# Fitting a nanobody to a helical face of Csm2

A protein surface that mixes oily side chains with charges of both signs poses an awkward problem: a binder has to cover the hydrophobic groups without stranding the charges away from water or a partner. Our site was such a surface, on the CRISPR system Cms protein Csm2 from Halocatena.

The target sequence, possibly one domain of the protein: MTTLTPEQVRKIDNTGERLGKRFAENDVSTSQLRKVFGEIKRAENEFKFEDDTEQAKQTLFLIKPHLAYAAARKEEMQDVKDEISRFMDLVVGDCSDEDMEIFFRIMEATVAYHSYYTEVGVEN

The starting nanobody: QVQLQESGGGLVQPGGSLRLSCAASGSLDDFFSLGWYRQAPGKQRELVAAIFLGIFIKYADSVKGRFTISRDNAKNTVYLQMNSLKPEDTAVYYCTAEGWGSRVEYWGQGTQVTVSS

Every structure and binding outcome here was a computed prediction, and none was measured. Residues were numbered sequentially along each chain, without an antibody scheme. Each round edited the working design, the best nanobody up to that point.

## CDR2 and its neighbors

Round 1 made the edit G54→D, at a glycine that only grazed target K11. The calculation favored it, and it was carried forward. The aspartate lay against K11 and formed a salt bridge, with a backbone hydrogen bond as well. That pairing probably outweighed the nearby like charge of target E7.

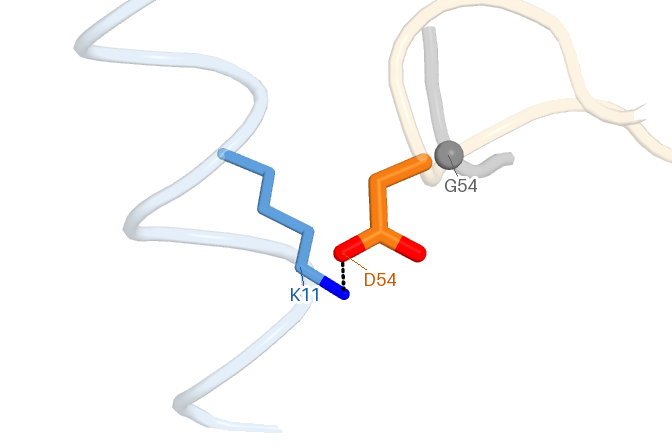
G54→D beside target K11, with the old residue gray, the new one orange and target residues blue. Throughout, dashed lines are the polar contacts of just the one model drawn; some don't hold up in repeat predictions, and the text doesn't count them.

Round 2 lengthened that partner of target K11 by one methylene, with D54→E. The variant scored far below the working design, so aspartate stayed. Glutamate kept the packing and backbone hydrogen bond but lost the salt bridge, suggesting that reach mattered as well as charge.

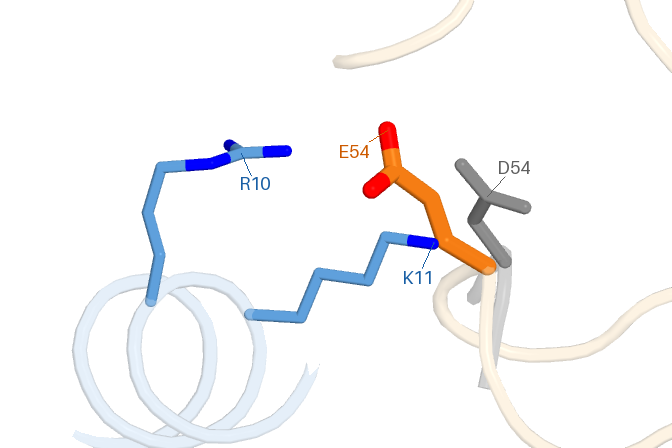
D54→E near target R10 and K11.

Round 3 combined L53→G/K58→R. The leucine had rested on target F87, while the lysine hydrogen-bonded to the backbone of target L90 and D94. The pair scored above the working design and was kept. G53 made a backbone hydrogen bond with target T15, and R58 held the L90 bond while adding a salt bridge to target D99. A more flexible loop or arginine's longer reach could have helped, but neither edit was tested alone.

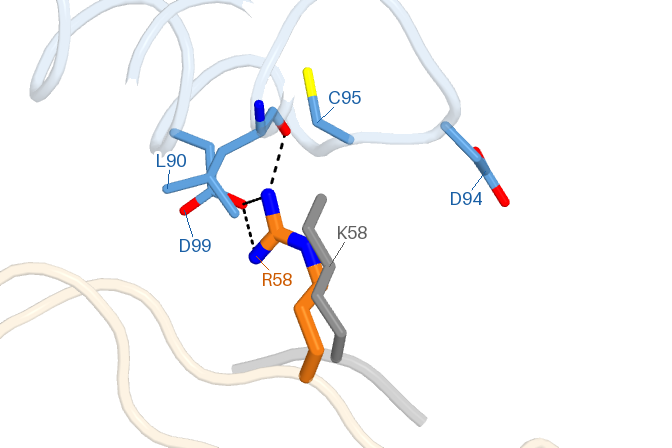
K58→R among target L90, D94, C95 and D99.

## The hydrophobic center

Round 4 tried D29→N/F52→P/F56→R/G101→F. Both phenylalanines had touched target L90, with F56 also reaching F87, I102 and their neighbors. Binder D29 and G101 had backbone hydrogen bonds with target R18 and E83, respectively. The calculation strongly disfavored the set, and it was dropped. No reliable binding pose emerged. A charge in the oily patch and a proline constraining the loop were plausible, unproven causes.

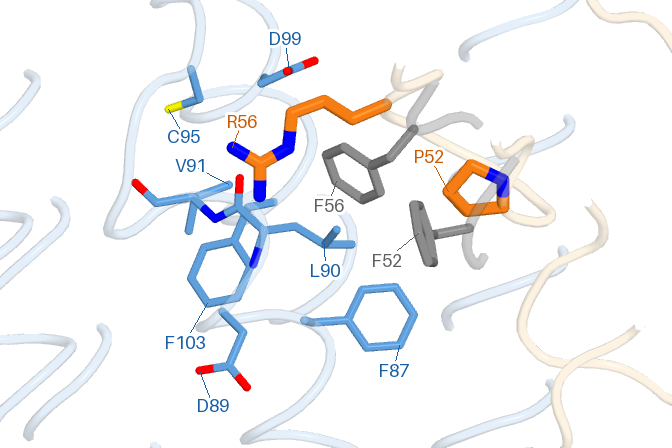
F56→R and F52→P, overlaid on the earlier pose, near target F87, L90, D99 and F103.

In round 5, I55→F replaced an isoleucine nestled among target Q8, K11, I12 and I102. It scored far below the working design and was discarded. The ring kept those neighbors and added target I106, but binder G53 lost its hydrogen bond with target T15. The extra bulk may have nudged the loop out of place.

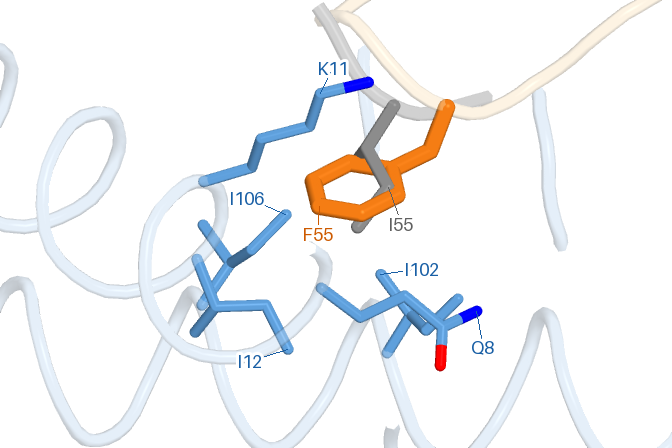
I55→F among target Q8, K11, I12, I102 and I106.

Round 6 brought F52→Y/F56→I/W100→Y/G101→Y. The phenylalanines had covered the patch around target L90, W100 had lain against target R18, L19, E83 and F87, and G101 had its backbone bond with E83. This combination was favored by the calculation and became the working design.

Y52 stayed on target L90, I56 touched L90 and I102, and Y100 retained L19 and F87. Y101 kept the backbone bond and spread across target L19, R22, D79 and E83. Redistributing bulk perhaps improved the fit, though no single edit could take the credit.

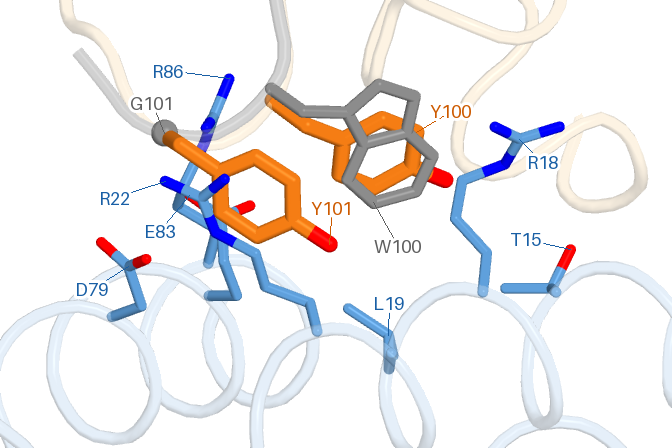
W100→Y and G101→Y near target R18, L19, R22, D79 and E83.

## Across the three loops

Round 7 tested D29→Q/I55→L/I56→E/Y101→H. Binder D29 by then formed a salt bridge with target R18, both isoleucines touched target I102, and Y101 lay across L19 and E83. The result scored far below the working design, which stood. The variant could not be placed with confidence. A carboxylate facing target L90 and I102 was one likely cost.

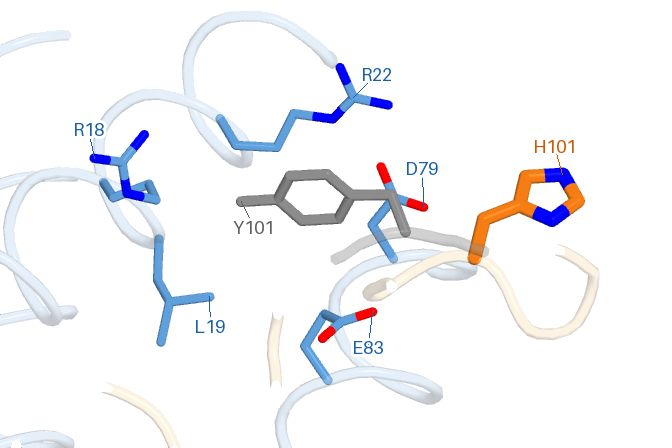
Y101→H, overlaid on the earlier pose, near target L19, R22, D79 and E83.

Next, round 8 made F32→Y/Y52→W/D54→E/Y101→V. On the target, F32 had touched R86, F87 and L90, Y52 had met L90, and Y101 had covered the area around R22. D54 still leaned on target K11, though without its earlier salt bridge. These edits were strongly disfavored and set aside. No dependable pose was found. D54→E was a suspect, having done badly alone in an earlier background.

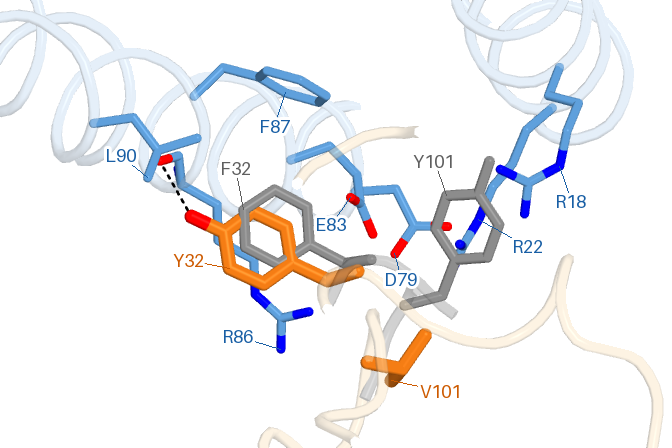
Y101→V and F32→Y near target R22, E83, R86, F87 and L90.

Round 9 introduced D29→N/D54→T/G99→N/Y100→W. The aspartates had contacted target R18 and K11, binder G99 had a backbone hydrogen bond with target R86, and Y100 sat on L19 and F87. The calculation strongly disfavored this variant, and nothing was kept. Its pose was too uncertain for contacts to explain why. Tryptophan had been accommodated at position 100 before, which pointed tentatively to the other edits.

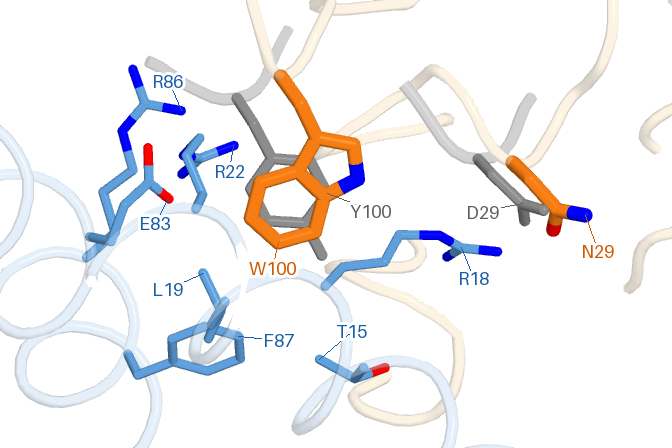
Y100→W and D29→N near target R18, L19, E83 and F87.

## The CDR1 edge

Round 10 took D29→N alone, removing the charge that paired with target R18. It scored about level with the working design, which kept its aspartate. Asparagine preserved the backbone hydrogen bond but lost the salt bridge and packing. That bridge apparently added little, as is common for ion pairs exposed to water.

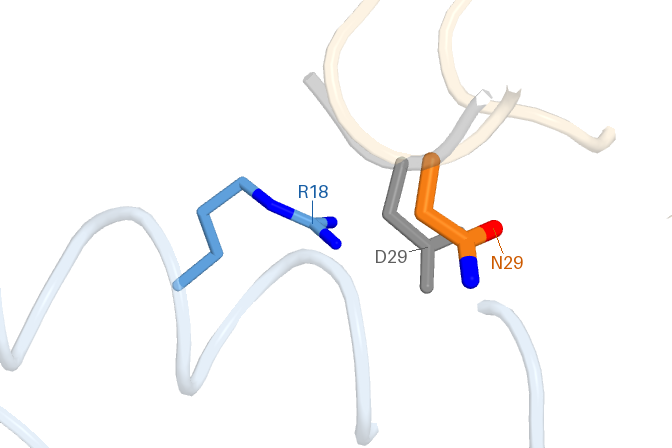
D29→N beside target R18.

Round 11 isolated F32→Y, at the ring lying on target R86, F87 and L90. The calculation had no real preference, so phenylalanine remained. Tyrosine gave up L90 but hydrogen-bonded to the R86 backbone, and binder D30 replaced D29 in the salt bridge with target R18. The gains and losses may have cancelled.

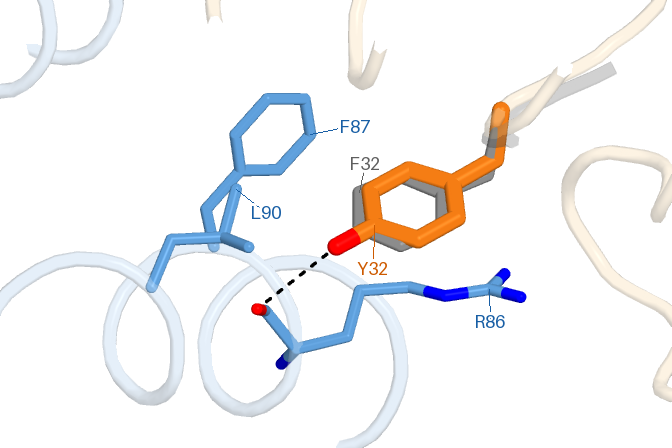
F32→Y against target R86, F87 and L90.

## CDR2 and CDR3

Round 12 applied R58→E/Y101→F/S102→A/R103→W. Binder R58 had paired with target D99, and Y101 had covered L19 and E83. Binder S102 only brushed target E83 and R86, as R103 did D82. Scoring far below the working design, the variant was dropped. It had no trustworthy pose, but turning attraction to target D99 into repulsion was a reasonable guess at the cause.

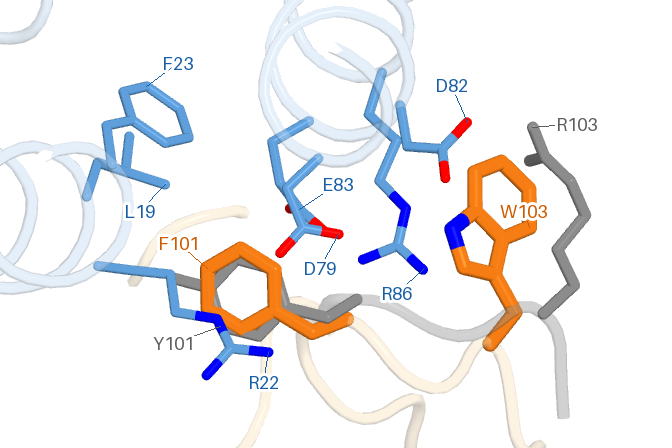
Y101→F and R103→W near target L19, R22, D82, E83 and R86.

Round 13 made Y52→A/I56→T/Y100→K/R103→K. The first three residues had together covered target L90, I102, L19 and F87, while R103 hardly reached D82. The set was heavily disfavored and went no further. The model settled on no convincing arrangement, possibly because so much hydrophobic surface disappeared at once.

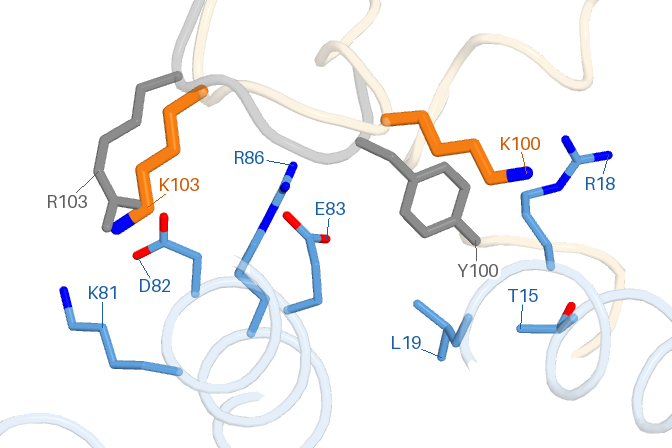
Y100→K and R103→K, overlaid on the earlier pose, near target R18, L19, D82 and E83.

In round 14, I55→V/Y101→G trimmed the isoleucine beside target I12 and I102 and removed the ring covering target L19, R22, D79 and E83. The pair scored about the same as the working design and was not adopted. Valine kept the isoleucine's neighbors, and glycine kept the backbone bond with E83. Despite its broad contact, the ring at 101 seemed dispensable, at least alongside V55.

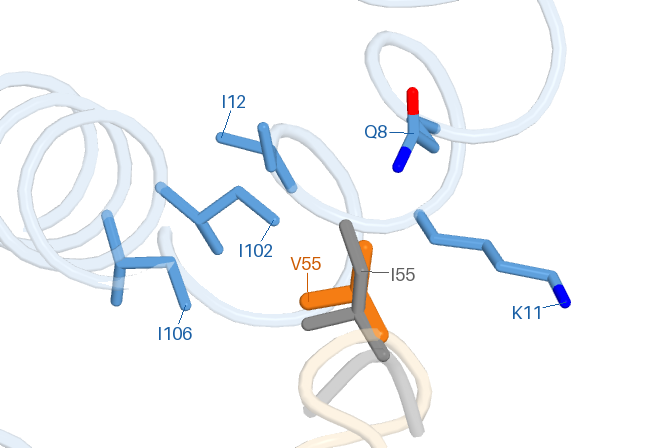
I55→V among target Q8, K11, I12, I102 and I106.

Round 15 used Y52→F to remove the hydroxyl from a ring resting on target L90. The calculation neither favored nor disfavored it, and tyrosine stayed. Phenylalanine made the same contact, so the ring was probably the useful part.

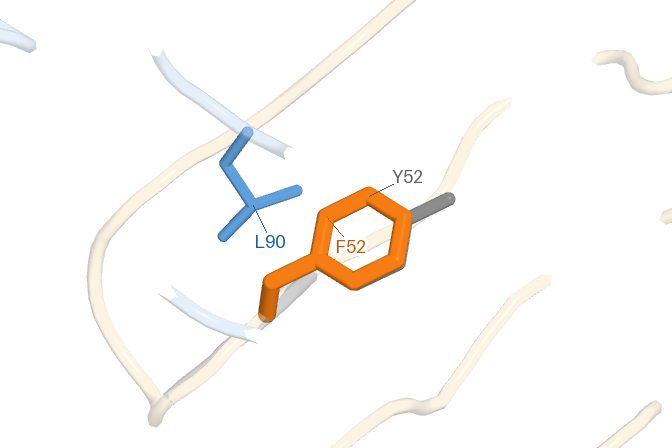
Y52→F beside target L90.

Round 16 combined F32→W/I55→V/Y101→G/E105→R. F32 had lain on target R86, F87 and L90, I55 beside I12 and I102, and Y101 across L19 and E83, while binder E105 had no lasting target contact. The variant scored roughly even with the working design, which was retained. W32 and V55 kept their predecessors' neighbors, G101 kept the backbone bond, and R105 found no steady partner. Binder S102 gained a backbone hydrogen bond with target R86, perhaps offsetting lost packing such as that of Y100 on target F87.

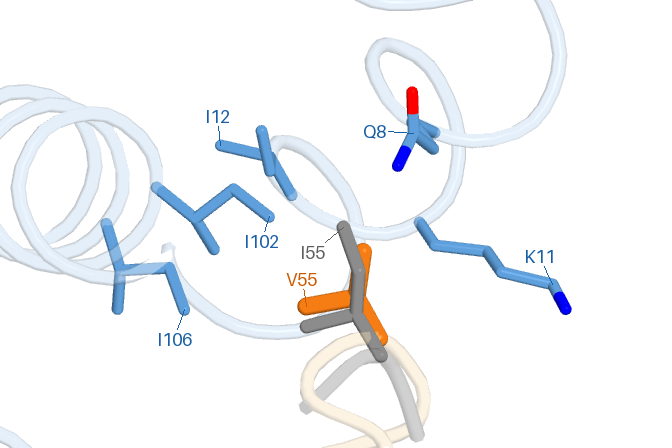
I55→V with target Q8, K11, I12, I102 and I106.

## The whole interface

The best design came from round 6 and carried F52→Y/L53→G/G54→D/F56→I/K58→R/W100→Y/G101→Y. It scored far above the starting nanobody, with a confidently predicted interface.

Its sequence: QVQLQESGGGLVQPGGSLRLSCAASGSLDDFFSLGWYRQAPGKQRELVAAIYGDIIIRYADSVKGRFTISRDNAKNTVYLQMNSLKPEDTAVYYCTAEGYYSRVEYWGQGTQVTVSS

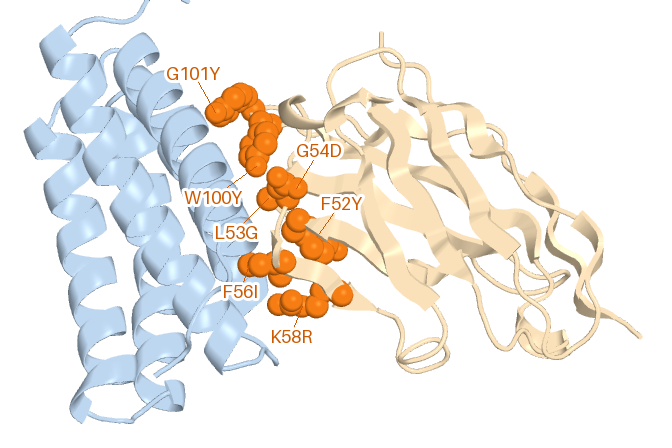
The final complex, with the target pale blue, the binder pale orange and side chains that differ from the start as orange spheres.

So what did this target want? The predictions favored hydrophobic cover at the center: aromatic rings at binder positions 32, 52 and 100 over target L19, F87 and L90, a nonpolar residue at 56, and a compact, branched isoleucine or valine at 55. Around that center, they favored a short acid at 54 beside target K11 and, as a pair, glycine at 53 near target T15 with arginine at 58 reaching target D99. The charge at 29, the hydroxyl at 52 and the ring at 101 appeared optional.

The clearest things to avoid in the predictions were phenylalanine at 55 and glutamate at 54. Combinations that put charge at 56 or 100, removed the ring at 52 or reversed the charge at 58 were also strongly disfavored, although none of those edits was tested alone.